# Designing a nanobody against a bacterial ester cyclase

A leucine in a surface loop of this bacterial ester cyclase meets all three binding loops (CDRs) of the starting nanobody. Around it lie other loop residues and several helical side chains, many of them nonpolar. Every structure and binding effect described here is computed, not measured.

Target: MSAENKEVVRRFNIEVIQNGNEAIFHALIAPDFVNHSAPAGMPNGPESMWNTFQNILRPALSNLRVAIHDQIAEEDKVTTRKTISGVHTGTLLGIPATGREIAISVIDIVRVQNGKYAEHWGLNTLSNVLAALSKT

Starting nanobody: QVQLQESGGGLVQPGGSLRLSCTASESKSYILNWGWYRQISGKERELVARIFIMVDLLDYSDSVKGRFTITRDNTKNTVYLQMNSLKRGDTAVYYCNAYIRAGGTYEEIWGQGTQVTVSS

Predicted complex (target, then binder):
Amino acid sequence: MSAENKEVVRRFNIEVIQNGNEAIFHALIAPDFVNHSAPAGMPNGPESMWNTFQNILRPALSNLRVAIHDQIAEEDKVTTRKTISGVHTGTLLGIPATGREIAISVIDIVRVQNGKYAEHWGLNTLSNVLAALSKT
Amino acid sequence: QVQLQESGGGLVQPGGSLRLSCTASESKSYILNWGWYRQISGKERELVARIFIMVDLLDYSDSVKGRFTITRDNTKNTVYLQMNSLKRGDTAVYYCNAYIRAGGTYEEIWGQGTQVTVSS
Repeated sequence: MSAENKEVVRRFNIEVIQNGNEAIFHALIAPDFVNHSAPAGMPNGPESMWNTFQNILRPALSNLRVAIHDQIAEEDKVTTRKTISGVHTGTLLGIPATGREIAISVIDIVRVQNGKYAEHWGLNTLSNVLAALSKT
Repeated sequence: QVQLQESGGGLVQPGGSLRLSCTASESKSYILNWGWYRQISGKERELVARIFIMVDLLDYSDSVKGRFTITRDNTKNTVYLQMNSLKRGDTAVYYCNAYIRAGGTYEEIWGQGTQVTVSS
């Protein structure tokens, strides 16, 4: 159970976030999935997760990688400590490419139900990265 | 198609205040960033203040920190720039800017600009 849930989260991070595999995204996410960390006033369902990685991060970063540092699982929840990194070679949330290497530190919790993402809570350093990129 | 409409520019004495407003036309687009830029005569357009809505980050140029405040009202699709302690060096055309998601694409939208003149 805990090992199986960790594997679901590992596959999502590598196949979906890092590699952009849409078929695996649909296989691993529940239709009623809720992202509790979606920005206020924006969609918080499966499209929230897909849009962030495929339409915001991936077009902006070359050599996009996810490095998983820790996973801790208990019952139906998996906590992951990871880094999402790449080179800023495309527009990122309105910031033109800088050529700088960036790293976003993430700690998130996923509730896994029936082998699928059901809920997500996360904290990350994207705001710090954007602040640093805004300084010319 | 989203259009931005600015207001609130004008003539003010040094030390005075102005409040700029910018409203986005209603659409199915999501606004990801609001921004105010300015063009001082003879210089390139420069950032004044910006909101990254996704991460709730406010970004101010060093020249305006502590004097200018960017705020927004989501219910009115409006961004504001409160400009206090104005200096002659703040004289410029101020442009509203938004970074939006329209359907599956992302685009940057600009207003037409409003003149701010700080003069005694």

That leucine is the target's Leu93. Numbering runs sequentially along each chain, without an antibody scheme. Each mutant alters the nanobody and is compared with the working design, the best one so far.

1. What does Tyr106→Thr/Glu108→Asp do in CDR3? Tyr106 hydrogen-bonds to the target's Asn51 and lies against its Asn55 and Ile56, while Glu108 has no lasting contact. The predicted effect is positive, and both changes are kept. Neither new residue holds on to the target, so the tyrosine's contacts appear dispensable, though the contacts do not explain the gain.

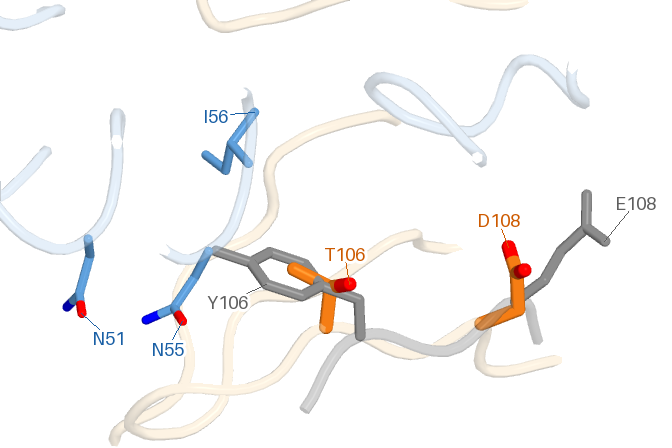
Tyr106→Thr/Glu108→Asp is shown with old side chains in gray, new ones in orange, and target Asn51, Asn55 and Ile56 in blue. Dashes in these pictures mark polar contacts in a single prediction; the text goes by what most predictions agree on, which may be fewer bonds.

2. What follows from Asp59→Phe, where the CDR2 aspartate grazes the target's Ser134? The predicted effect is neutral, and the working design stays. The ring rests on Ser134, but this contact is probably too peripheral to matter.

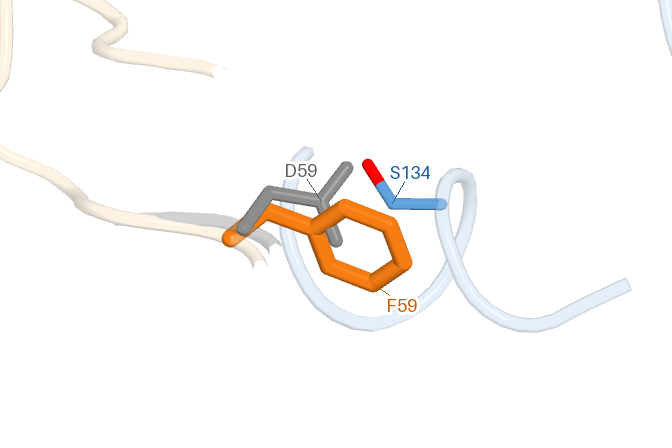
Asp59→Phe is shown beside target Ser134.

3. How does Asn33→Ile fare, given that this CDR1 asparagine hydrogen-bonds to the backbone of target Leu93? Its predicted effect is strongly negative, and Asn33 stays. The mutant cannot be placed reliably on the target. An isoleucine side chain cannot form that hydrogen bond, which may be what positions CDR1.

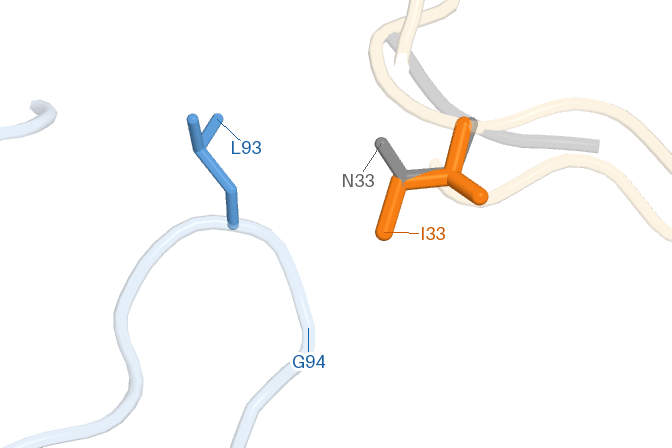
Asn33→Ile is shown with target Leu93 and Gly94.

4. What about Ile53→Phe/Gly103→Ser? Ile53 in CDR2 brushes the target's Pro39, and Gly103 in CDR3 makes no stable contact. The pair has a strongly negative predicted effect and is dropped. Both positions keep their contact pattern, while the binder's Met54 gains contact with target Met42. The contacts leave the loss unexplained, though ring bulk or reduced loop flexibility could contribute.

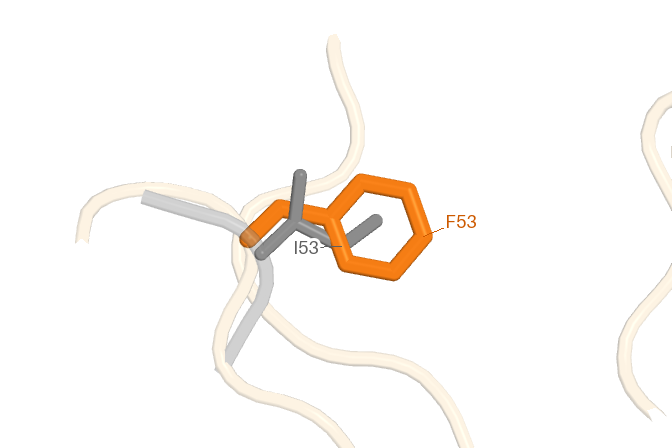
Ile53→Phe is shown with no target residue near enough to draw.

5. What happens with Val55→Leu, where the CDR2 valine sits against the target's helical Leu126, Ser127 and Leu130? The effect is predicted to be strongly negative, so valine remains. No dependable bound arrangement emerges. Since both side chains are nonpolar, the likely problem is leucine's greater length or different branching.

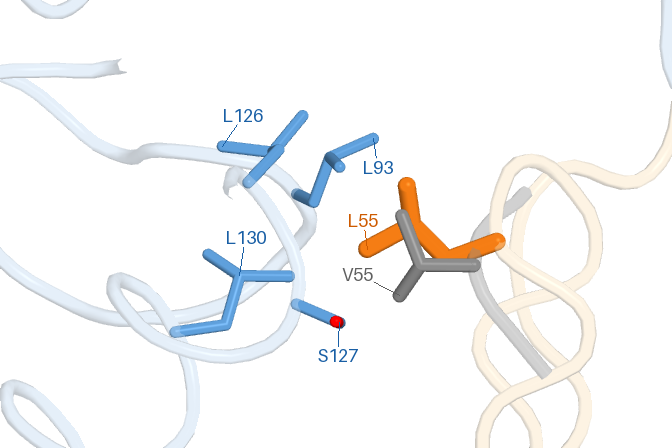
Val55→Leu is shown among target Leu93, Leu126, Ser127 and Leu130.

6. How does CDR1 respond to Tyr30→Ile/Asn33→Leu? Tyr30 rests on the target's Pro43, and Asn33 bonds to its Leu93 backbone. With a strongly negative predicted effect, this mutant is set aside. Ile30 contacts target Met42 and Pro43, but Leu33 only skims Leu93 and Gly94. The lost hydrogen bond is the likelier cause, in line with mutant 3.

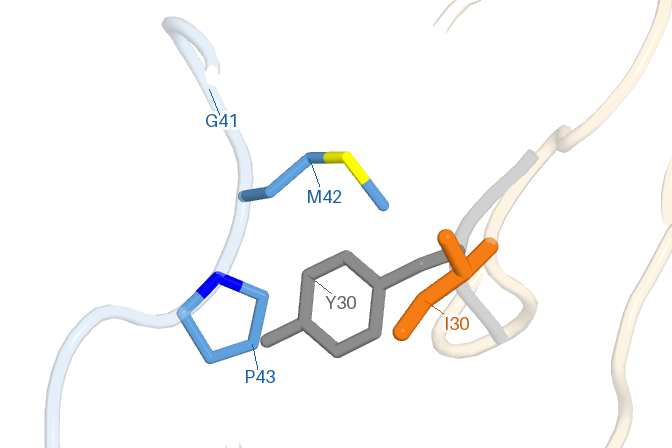
Tyr30→Ile is shown with target Gly41, Met42 and Pro43.

7. What does Asp59→Leu bring, in place of the aspartate's faint contact with target Ser134? The prediction is essentially unchanged, and Asp59 is retained. Leucine reaches the target's Ala131. Two different nonpolar residues have now added contact here without benefit, suggesting a tolerant edge of the interface.

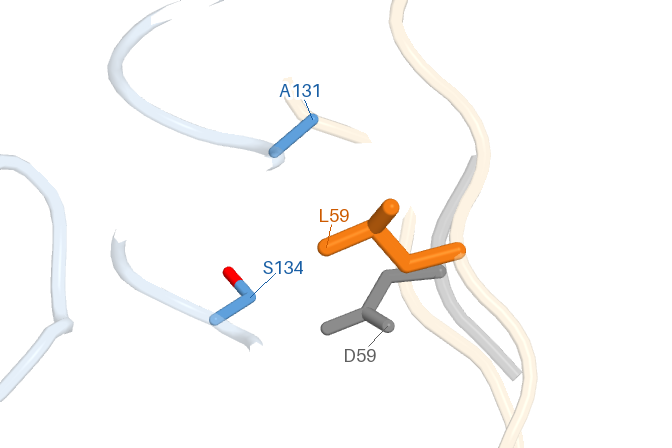
Asp59→Leu is shown near target Ala131 and Ser134.

8. What comes of Asn33→Ala/Gly103→Asn, which replaces the hydrogen-bond partner of target Leu93 and a glycine with no regular contact? The predicted effect is strongly negative, and neither change is kept. The modelled complex is too uncertain to read. Losing the bond is again a plausible cause, although the glycine change may add to it.

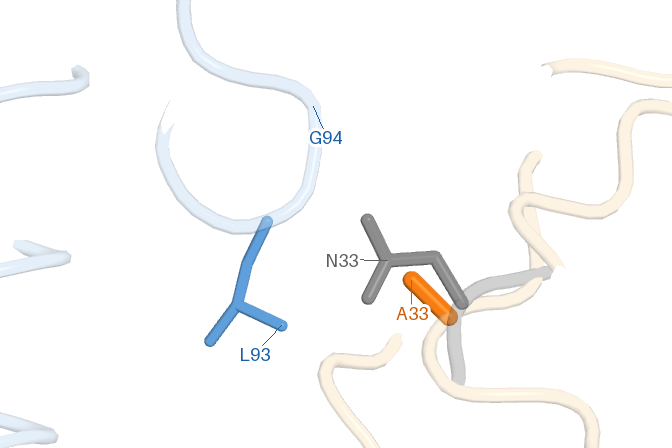
Asn33→Ala is shown with target Leu93 and Gly94.

9. How does Tyr30→Leu/Arg50→Gln compare? Tyr30 lies on the target's Pro43, while Arg50 in CDR2 lightly touches its Gly94, Ile95 and Ser134. The prediction is strongly negative, and the pair is discarded. With no trustworthy placement, contacts offer no explanation. Arg50 might matter more than its light contacts imply, but neither change is tested alone.

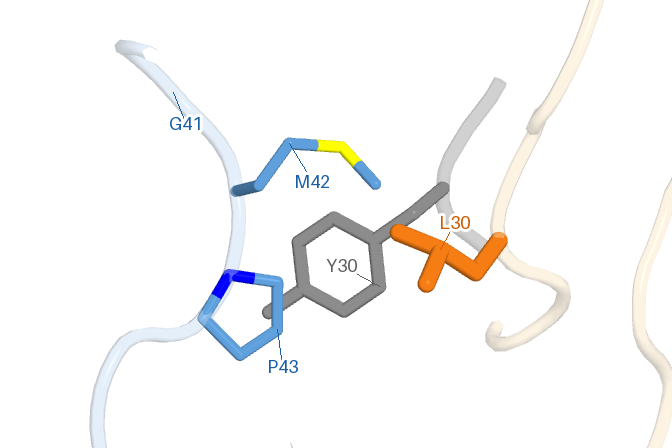
Tyr30→Leu is shown beside target Gly41, Met42 and Pro43.

10. What does a hydroxyl do in Phe52→Tyr? This CDR2 phenylalanine nestles among the target's Leu93, Ile95 and Leu130. A strongly negative effect is predicted, so Phe52 stays. Tyrosine keeps Ile95 and Leu130 but loses Leu93, while binder Ile53 and Arg101 pick up target Met42 and Asn55, respectively. A polar hydroxyl probably fits poorly in this nonpolar patch.

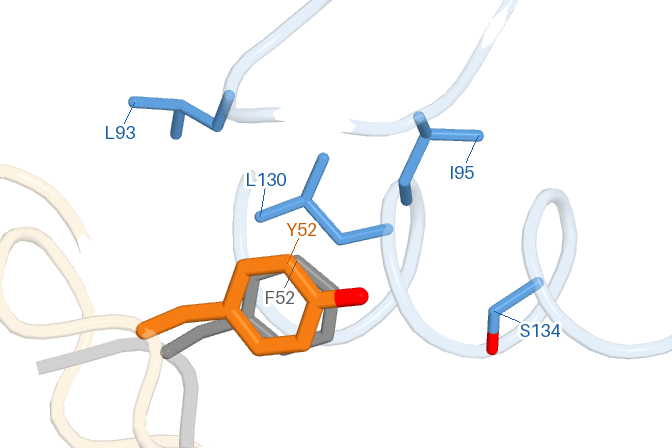
Phe52→Tyr is shown among target Leu93, Ile95, Leu130 and Ser134.

11. What results from Met54→Val/Tyr99→Met? Met54 in CDR2 spans the target's Pro39, Ile56 and Leu93, and Tyr99 in CDR3 covers its Leu93 and Gly94. Together the changes have a strongly negative predicted effect and are dropped. No reliable binding geometry is found. Losing methionine's reach, tyrosine's flat ring or both could be responsible.

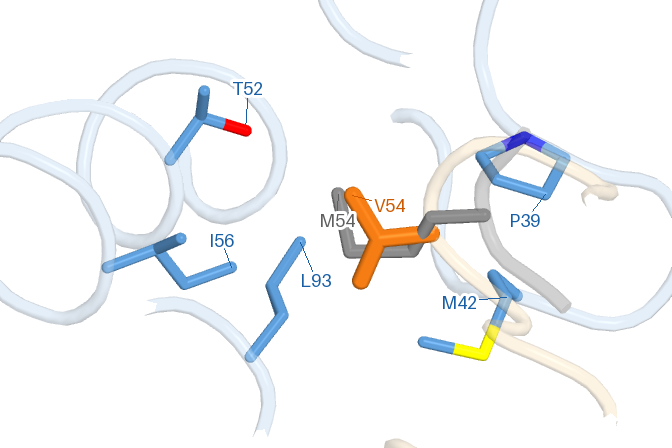
Met54→Val is shown with target Pro39, Met42, Thr52, Ile56 and Leu93.

12. What if Tyr30→Arg puts a charge where the ring meets target Pro43? The predicted effect is negative, and the working design stands. Arginine still contacts Pro43, and binder Ile53 gains target Met42. A charged side chain may simply suit this nonpolar loop less well.

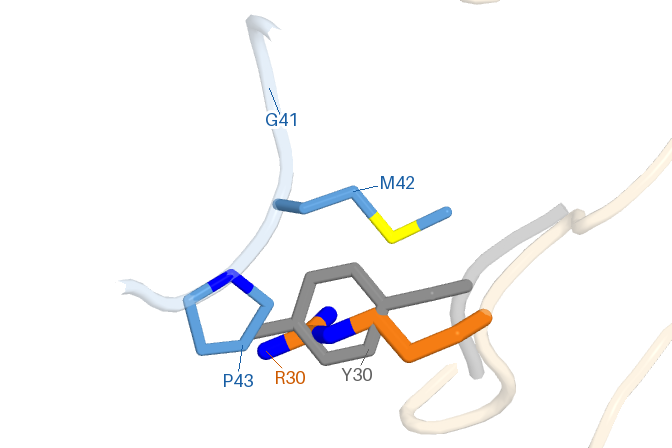
Tyr30→Arg is shown near target Gly41, Met42 and Pro43.

13. How does Phe52→Leu behave where the ring meets target Leu93, Ile95 and Leu130? Its predicted effect is strongly negative, and phenylalanine is retained. Leucine keeps Ile95 and Leu130, but both it and the binder's Leu32 lose Leu93. Taken with the tyrosine result, this suggests that the patch needs phenylalanine's shape as well as its nonpolar character.

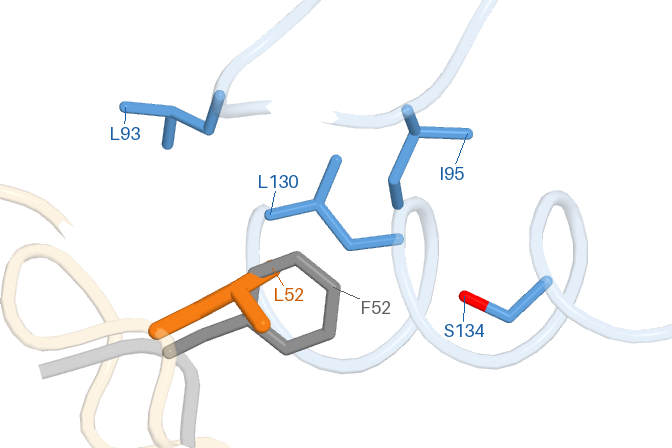
Phe52→Leu is shown among target Leu93, Ile95, Leu130 and Ser134.

14. What does Met54→Thr/Val55→Tyr do to CDR2? Met54 touches the target's Pro39, Ile56 and Leu93, and Val55 its Leu126, Ser127 and Leu130. The prediction is strongly negative, so both originals remain. The nanobody's position becomes uncertain. As in mutants 11 and 5, a shorter residue at 54 or a larger one at 55 may spoil the fit.

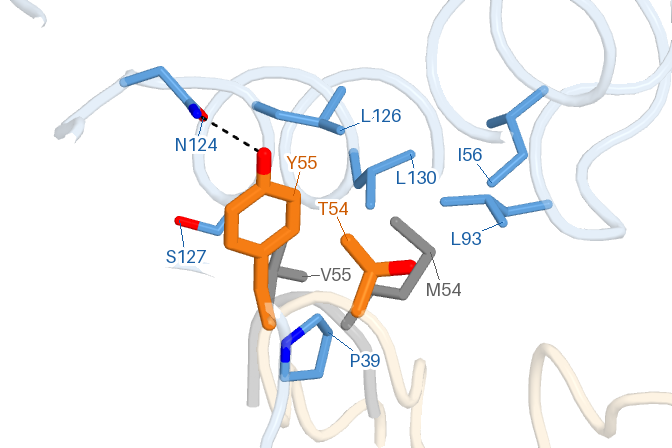
Met54→Thr/Val55→Tyr is shown with target residues including Pro39, Ile56, Leu93, Leu126 and Leu130.

15. What about Tyr99→Asn/Gly103→Glu in CDR3? Tyr99 lies over the target's Leu93 and Gly94, while Gly103 has no persistent partner. The predicted effect is strongly negative, and the mutant is set aside. Asn99 scarcely reaches those residues, and Glu103 finds no lasting contact. Lost ring packing is a plausible cause, but replacing the glycine could also matter.

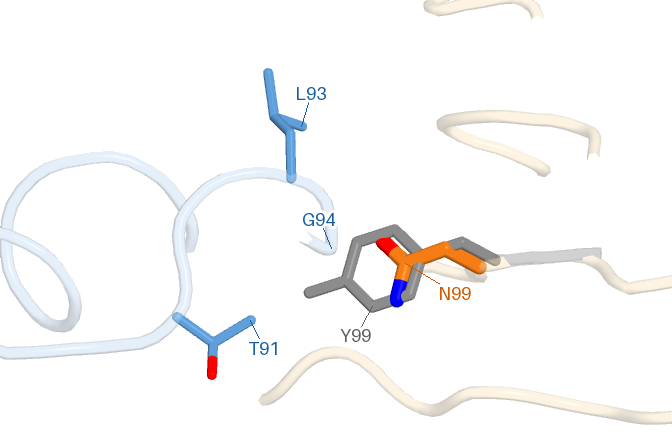
Tyr99→Asn is shown beside target Thr91, Leu93 and Gly94.

16. How does Tyr30→Ile/Ala102→Leu fare? Tyr30 rests on target Pro43, and Ala102 in CDR3 has no stable contact. The predicted effect is positive, and both changes join the working design. Ile30 keeps Pro43, while Leu102 remains without a steady partner. Binder Leu32 gains target Ile56, and binder Ile53 and Met54 gain target Met42, suggesting closer packing nearby. Neither change can be credited alone, but the result points further to Asn33→Leu as the problem in mutant 6.

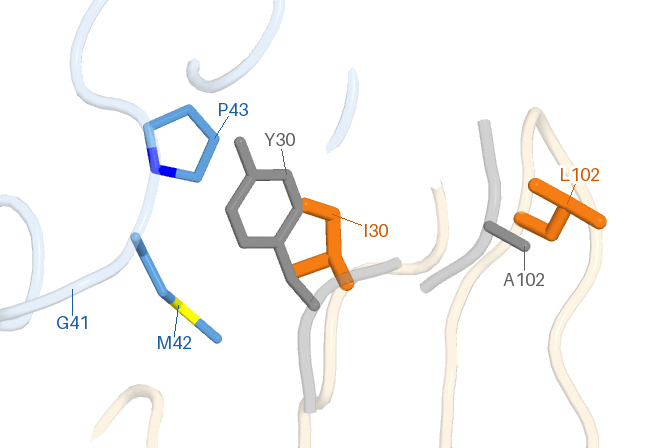
Tyr30→Ile/Ala102→Leu is shown with target Gly41, Met42 and Pro43.

17. What follows from Arg101→Leu, where the CDR3 arginine lies against target Asn51? A positive effect is predicted, and the change is kept. Leucine maintains that contact. The arginine's initial hydrogen bond to Asn51 is already absent before this change, so leucine may offer similar packing without the cost of partly burying a charge.

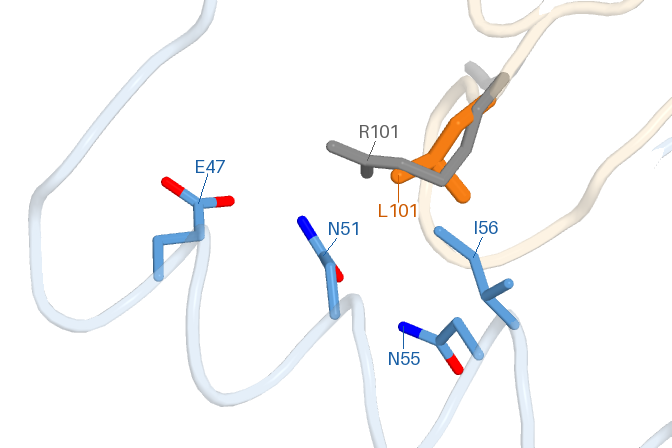
Arg101→Leu is shown near target Glu47, Asn51, Asn55 and Ile56.

The best design carries Tyr30→Ile/Arg101→Leu/Ala102→Leu/Tyr106→Thr/Glu108→Asp. Relative to the start, the combined predicted effect is strongly positive, and the interface is modelled with confidence.

Final nanobody: QVQLQESGGGLVQPGGSLRLSCTASESKSIILNWGWYRQISGKERELVARIFIMVDLLDYSDSVKGRFTITRDNTKNTVYLQMNSLKRGDTAVYYCNAYILLGGTTEDIWGQGTQVTVSS

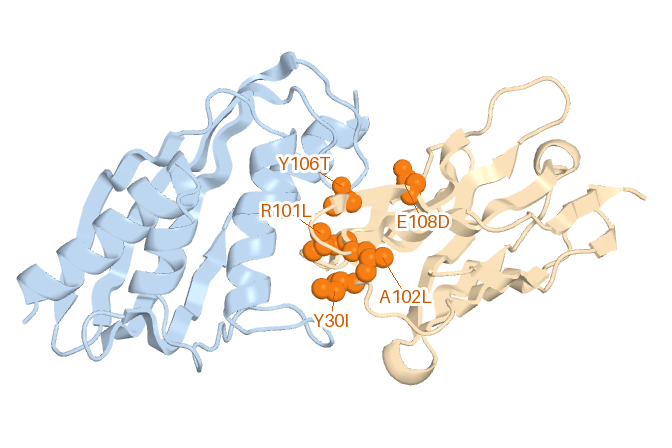
The final complex is shown with the target in pale blue, the nanobody in pale orange and the changed side chains as orange spheres.

Against this target, the predictions favor a largely nonpolar binder surface around the Leu93 loop, with Asn33 hydrogen-bonding to that loop's backbone. They favor phenylalanine at binder position 52, against target Leu93, Ile95 and Leu130, and a compact valine at 55, against the helix bearing Leu126 and Ser127. The binder's Leu32 and Leu57 also line the interface but are untested. Its long Met54 and aromatic Tyr99 look worth keeping, as do Arg50, Ile53 and Gly103, although that evidence comes only from paired changes.

Elsewhere on the binder, the predictions favor leucine over arginine at 101 and accommodate isoleucine at 30, while nonpolar residues at 59 bring no gain. They argue against removing the hydrogen bond at 33, altering the ring at 52, enlarging 55 or placing arginine at 30.